Designing a minibinder against a DUF3343 protein

A tyrosine stands out from a helix of our target, a DUF3343 domain-containing protein from Anaerococcus. Around it lie a serine, an asparagine and several leucines, and a neighboring strand adds an arginine and a proline.

The target sequence is: MDYIIYTFDSSNIAYLALDLIEKNSVRARLVPLLAEIDAGCGLCLRFEEKDREKVENIIEKSSLLYKERYRLIYKDRKPEVLNYDLS

The starting design, a 79-residue minibinder, is: NNFEGMTLPEQLIELIKMYDNLQKLLVDLKRELEEEKNSEQADQEMIRLYKEAIERTKMDIKQTFIRIQLKIPEVRAAQ

Modelled complex:
């Protein structure tokens, strides 16, 4: 299962993002920053890859500011952080 | 928030909104921690990180409350 991660400058912004995304019917979680991510407030928004475009549109319309984006995969139940770009 | 372009009453309102959001975040983090503890393959590192996030959020709540307490007299003095 592939996930998308958004990072934010503050915990308040991270919660606002979660609230916004869930109100638009996207299942998401706030997860602690992984050691590989050196960005933001210690919490990230995580949601499934299938919702990538929907979340992009929601964030753009809302003008909510994020810091960075990543892909997250679990290999042998361990997280691996990859660049956001589709390759 | 840097409060750029806000009046003092508007700044107070934003602090109160931030306080409310942080309280809701704390509830969500406690829920996530319990879900992780009860999962079939609970990850002790994730549990530790959730606990750390909870403690930081509690500190942020306290700091935001102090900022509200300090902002109230500023608003009153500007009237």
């Amino acid at each position: 299962m592939d996930y998308i991660i958004y990072t934010f400058d503050s915990s308040n912004i991270a919660y606002l993002a979660l609230d916004l995304i869930e109100k638009n019917s996207v299942r998401a979680r706030l997860v602690p920053l992984l050691a590989e991510i050196d960005a933001g407030c210690g919490l990230c928004l995580r949601f499934e890859e299938k919702d990538r475009e929907k979340v992009e549109n929601i964030i753009e319309k809302s003008s909510l500011l994020y810091k960075e984006r990543y892909r997250l995969i679990y290999k042998d139940r361990k997280p691996e952080v990859l660049n956001y770009d589709l390759s | 928030n840097n409060f750029e372009g806000m009046t003092l009453p508007e700044q107070l309102i934003e602090l109160i909104k931030m306080y409310d959001n942080l309280q809701k975040l704390l509830v969500d983090l406690k829920r996530e921690l319990e879900e992780e503890k009860n999962s079939e393959q609970a990850d002790q590192e994730m549990i530790r990180l959730y606990k750390e996030a909870i403690e930081r959020t509690k500190m942020d709540i306290k700091q935001t409350f102090i900022r509200i307490q300090l902002k109230i007299p500023e608003v009153r003095a500007a009237q």

Nothing here is measured at the bench: every structure and every effect on binding is a computed prediction.

In the starting model, the binder's first helix lays Asn21, Lys24 and Leu25 against that tyrosine, target Tyr15. Binder Leu25 and Leu29 meet target Leu43, and binder Glu32 pairs with target Arg29. From the binder's second helix, Met46, Leu49 and Tyr50 gather around target Pro32. Each step mutates the incumbent, the best design so far.

We begin with Q41E, whose predicted effect on binding is favorable. Gln41, in a binder loop, only grazes target Arg77. Glutamate has nearly the same shape but adds a negative charge, and it forms a salt bridge with the arginine, the likely source of the gain. The mutation is kept.

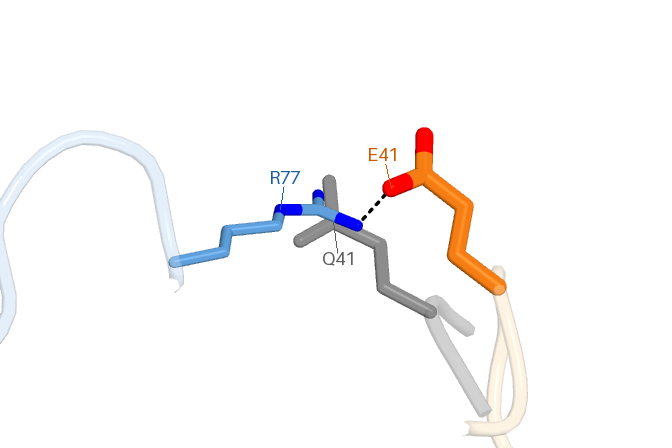
Q41E beside target Arg77, with the old side chain in gray, the new one in orange and the target in blue. The close-ups each come from a single predicted structure, whose polar contacts are dashed; the text counts only contacts that most of the models share.

With K24V and Y50F in place, predicted binding is far weaker than for the incumbent. Valine shortens the side chain lying against target Tyr15, while phenylalanine keeps the ring beside target Pro32 but drops its hydroxyl. The variant has no reliable pose, and the two effects cannot be separated. Both mutations are discarded.

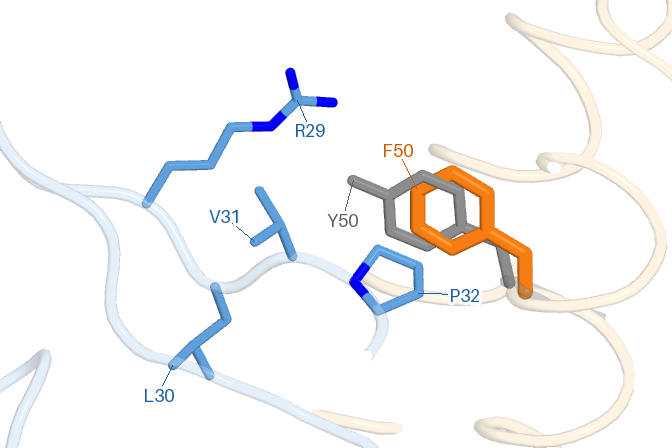
Y50F with target Arg29, Leu30, Val31 and Pro32.

The K24E variant is predicted to associate far less readily than the incumbent, and it cannot be placed with confidence. Lysine can lay its carbon chain along target Tyr15 and hold a positive charge near the ring. A shorter, negative side chain probably suits that aromatic surface poorly. Lys24 stays.

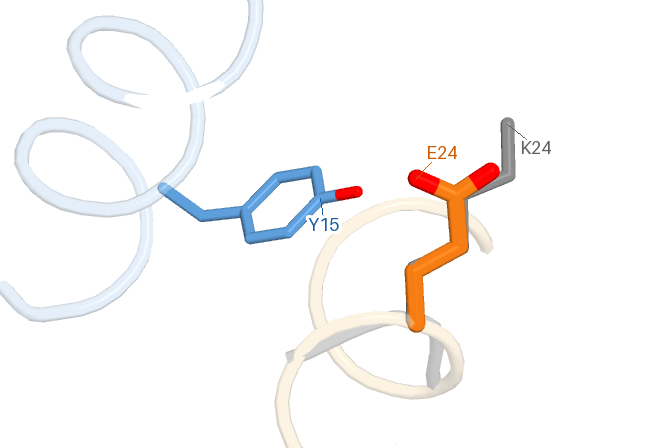
K24E near target Tyr15, with the variant laid onto the earlier design's pose.

Modelling D60Q suggests poorer binding to the target. Asp60, on the binder's second helix, just brushes target Ser11. Glutamine offers more reach but gives up the charge, and the pose becomes uncertain. So faint a contact does not readily explain the loss, and the incumbent stands.

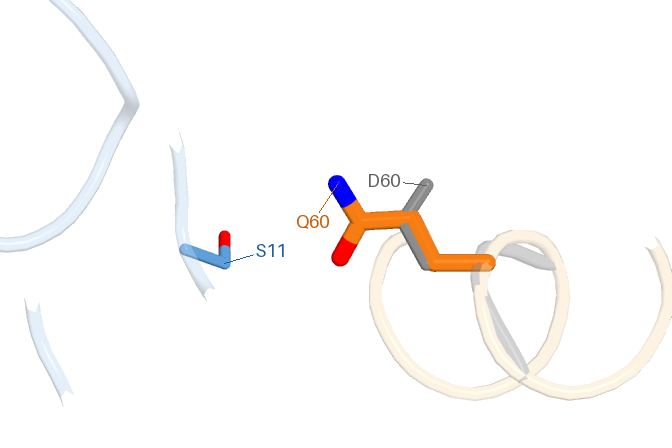
D60Q near target Ser11, with the variant laid onto the earlier design's pose.

Consider N21I, L25W, L29V and L49Y together. Relative to the incumbent, predicted affinity is sharply lowered. The original residues lie against target Ser11, Tyr15, Leu43 and Pro32, so both helices have their contact surfaces reshaped at once. The bulky tryptophan and tyrosine may not fit, but no dependable pose emerges and no single mutation can be blamed. None is kept.

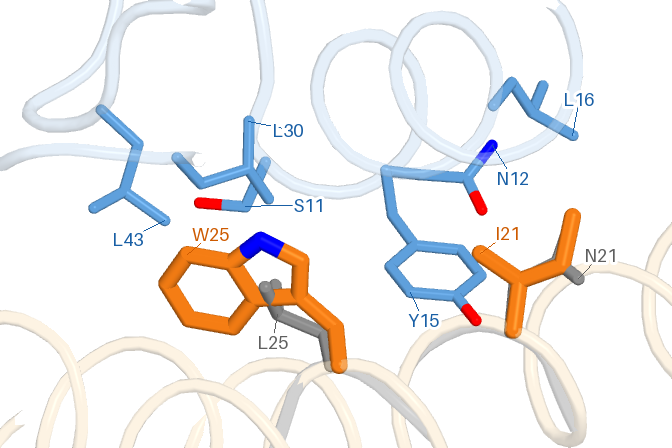
L25W and N21I laid onto the earlier design's pose, among target Ser11, Asn12, Tyr15, Leu16, Leu30 and Leu43.

If you make L49T, predicted binding goes down steeply. Binder Leu49 rests against the nonpolar ring of target Pro32. Threonine is shorter, more polar and less comfortable in a helix, so it probably covers that ring poorly. The variant finds no convincing position on the target, and leucine remains.

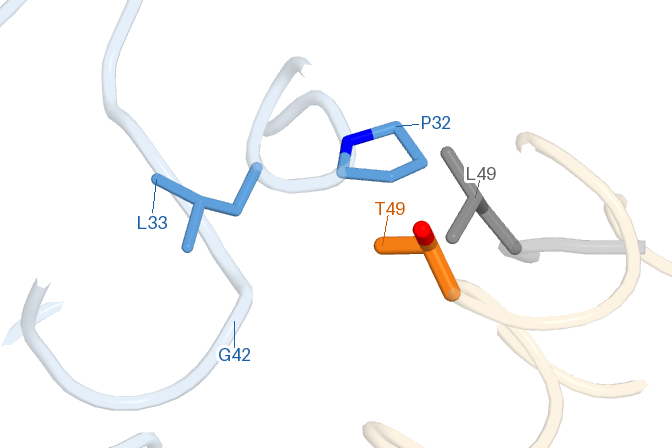
L49T with target Pro32, Leu33 and Gly42.

Next comes D60E, and its computed effect on binding is favorable. Where aspartate hardly reaches target Ser11, glutamate is longer by one carbon and makes a hydrogen bond to it. Glutamine has the same reach yet fares worse, which suggests that length and negative charge are needed together. Glu60 joins Glu41 in the incumbent.

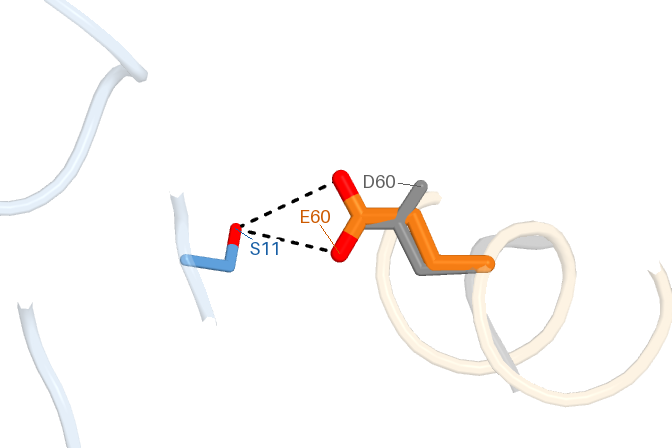
D60E beside target Ser11.

With L25E in place, binding is expected to be much weaker than for the incumbent. Binder Leu25 sits in the middle of the interface, among target Ser11, Tyr15 and Leu43. A carboxylate there would have to shed its water with no positive partner in return, a plausible reason why no trustworthy pose appears. The mutation is dropped.

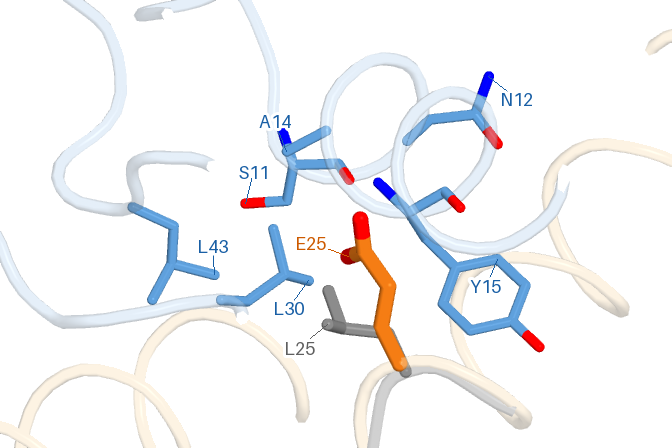
L25E laid onto the earlier design's pose, among target Ser11, Asn12, Ala14, Tyr15, Leu30 and Leu43.

The variant carrying L22V and Y50A is predicted to associate far less readily than the incumbent. Binder Leu22 only skims target Ser11 and Asn12, whereas binder Tyr50 covers target Pro32 and hydrogen-bonds to the backbone of target Leu30. Alanine can do neither job, making it the likelier culprit, though the mutations come as a pair and the pose is unresolved. Neither is carried forward.

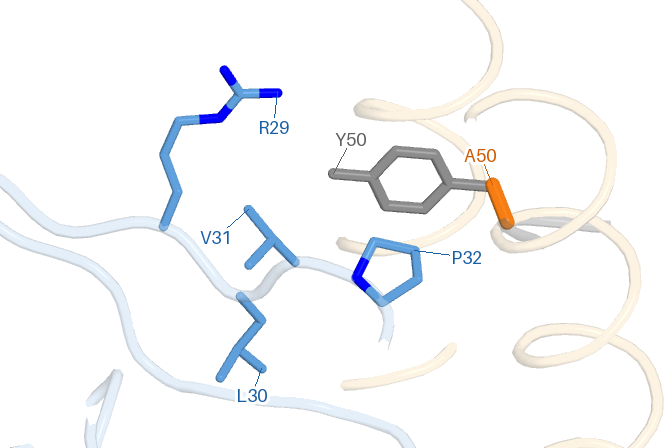
Y50A laid onto the earlier design's pose, beside target Arg29 through Pro32.

Modelling K24M with L49E suggests poorer binding. Met24 loses the lysine's hold on target Tyr15, and Glu49 lies against target Leu34 instead of Pro32. The whole binder shifts: its Leu25 leaves target Ser11 and Tyr15 for Cys41 and Gly42, its Leu22 also meets that cysteine, and its Asn21 loses a hydrogen bond to target Asn12. The new contacts apparently do not repay the old ones, and the incumbent holds.

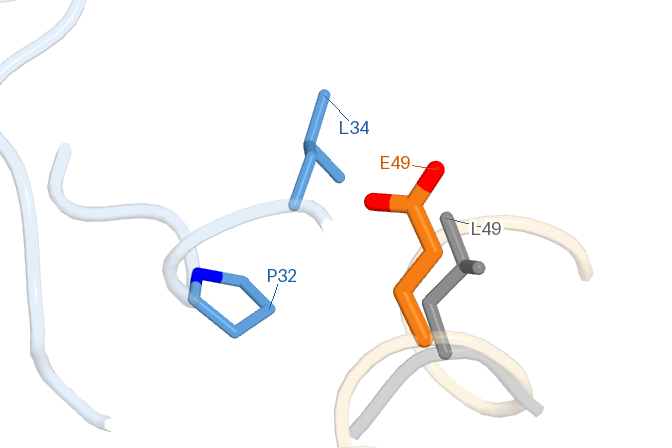
L49E with target Pro32 and Leu34, with the old binder laid onto the new pose.

Consider M18V, L25F, D28L and E60R. Computed affinity falls far below the incumbent's, with no reliable pose. Binder Met18 and Asp28 have only light contacts to lose. Phenylalanine, however, may crowd the space by target Tyr15 and Leu43, and arginine reverses the charge that faces target Ser11. Either could contribute, and the whole set is discarded.

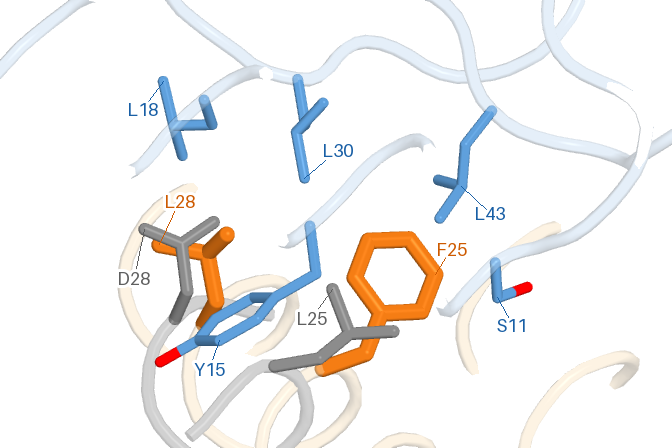
L25F and D28L with target Ser11, Tyr15, Leu18, Leu30 and Leu43.

If you make K24R and R56Y, predicted binding goes down. Arg24 keeps the positive charge but only brushes target Tyr15. On the second helix, Tyr56 gives up the arginine's light contact with target Cys41 and Gly42, and binder Tyr50 loses its hydrogen bond to the target Leu30 backbone. Charge alone may not be enough at position 24, although the second mutation clouds that reading. Neither is kept.

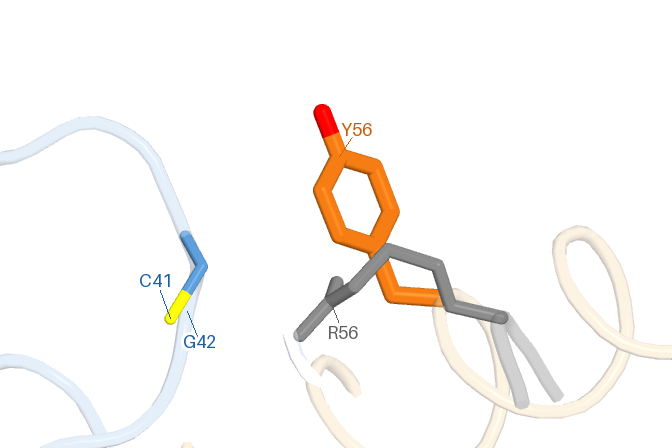
R56Y with target Cys41 and Gly42.

For E32Q, the predicted effect on binding is neutral. The salt bridge from binder Glu32 to target Arg29 becomes a hydrogen bond from glutamine, so an uncharged polar partner seems to serve this arginine about equally well. With no clear gain, the incumbent keeps Glu32.

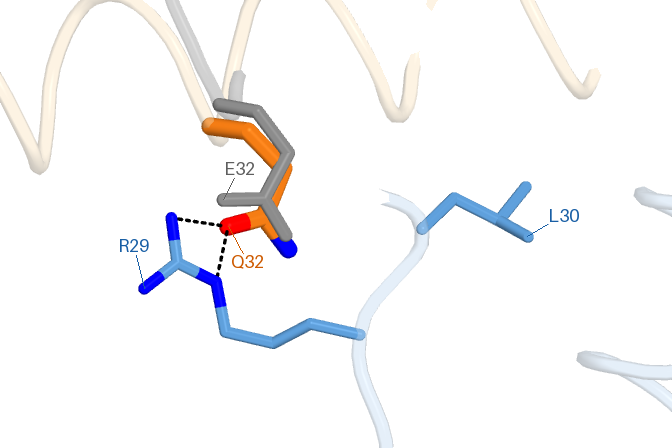
E32Q beside target Arg29 and Leu30.

With Y50I in place, modelled binding is far weaker than for the incumbent, and the pose is uncertain. Isoleucine is hydrophobic, but it has neither a flat ring to set against target Pro32 nor a hydroxyl for the backbone of target Leu30. This mutation isolates position 50 and suggests that nonpolar bulk alone falls short. Tyr50 stays.

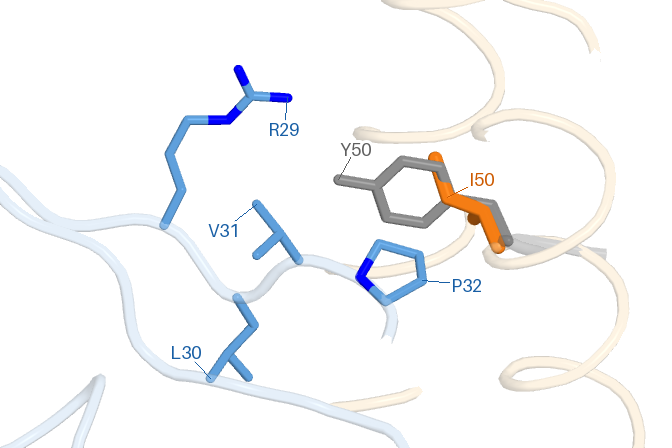
Y50I laid onto the earlier design's pose, beside target Arg29 through Pro32.

The variant with M18Q and D28V is predicted to associate more readily than the incumbent. Both positions on the first helix go from glancing contact to real packing: Gln18 settles against target Asn12, and Val28 against target Leu18. Each match makes chemical sense, with an amide beside an amide and a nonpolar group replacing a charge beside a leucine. The credit cannot be divided, and both enter the incumbent.

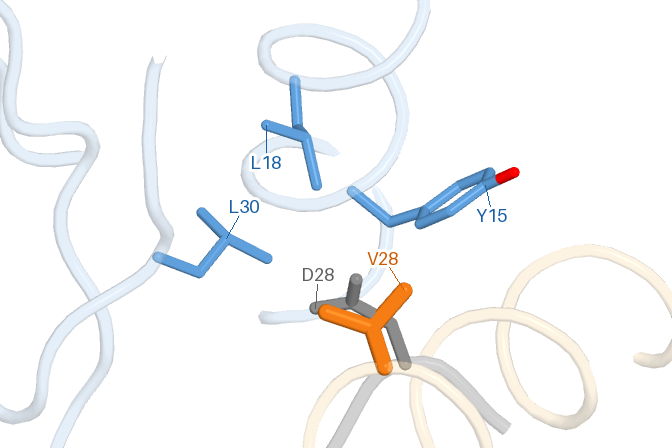
D28V with target Tyr15, Leu18 and Leu30.

Modelling E32Q with E41Q suggests essentially unchanged binding. The salt bridges from these positions to target Arg29 and Arg77 disappear. In exchange, Gln32 lies against Arg29 and hydrogen-bonds with it and with the target Leu30 backbone, while binder Glu35 takes over the salt bridge to Arg29. These gains may offset the loss at Arg77. The incumbent retains Glu32 and Glu41.

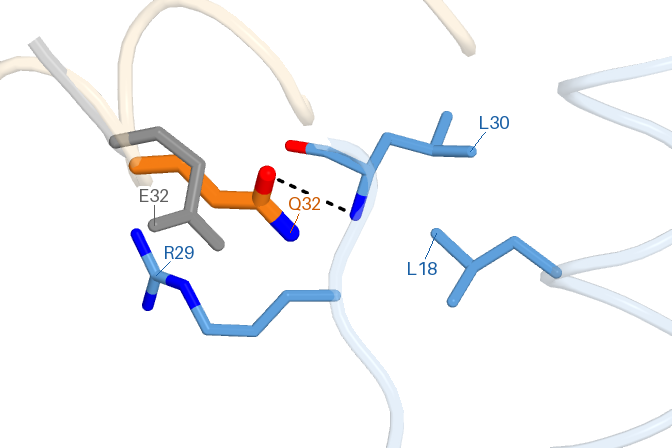
E32Q with target Leu18, Arg29 and Leu30.

Consider K17N, Y19H, I68V and I72K. Relative to the incumbent, predicted affinity is raised. None of the original residues has a lasting contact with the target. Afterward, Asn17 on the first helix just grazes target Asn12, while nearby His19 and the second helix's Val68 and Lys72 still make no consistent contact. The contacts do not explain this gain, and all four mutations are kept as a group.

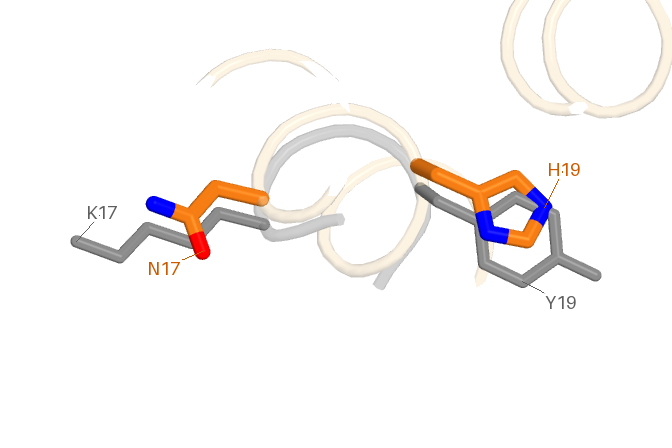
K17N and Y19H, with no target residue close enough to be drawn.

The best design overall carries K17N, M18Q, Y19H, D28V, Q41E, D60E, I68V and I72K. It is predicted to bind far better than the starting design, and its interface is modelled with confidence.

Its sequence is: NNFEGMTLPEQLIELINQHDNLQKLLVVLKRELEEEKNSEEADQEMIRLYKEAIERTKMEIKQTFIRVQLKKPEVRAAQ

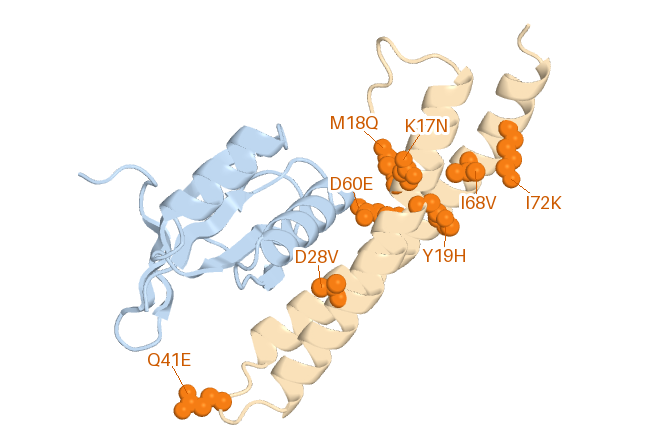
The whole final complex, with the target in pale blue, the binder in pale orange and the side chains that differ from the start as orange spheres.

The predictions favor a binder that holds two patches of this target. At the patch around target Tyr15 and Leu43, they favor leucine at binder position 25 and lysine at 24, with Asn21 and Leu29 alongside, though those two are never varied alone. At target Pro32, they favor a nonpolar leucine at binder position 49 and a tyrosine at 50, whose ring covers the proline while its hydroxyl reaches the target Leu30 backbone.

Around these patches, the models prefer side chains that match their neighbors: glutamate at 60 for target Ser11, glutamate at 41 for target Arg77 and, as a pair, glutamine at 18 and valine at 28 for target Asn12 and Leu18. Position 32 accepts either glutamate or glutamine opposite target Arg29. The predictions argue against a negative charge at binder position 24 or 25, a small polar residue at 49, an aliphatic replacement for Tyr50 and a neutral amide at 60. They favor keeping the central packing intact and improving the light contacts at its rim.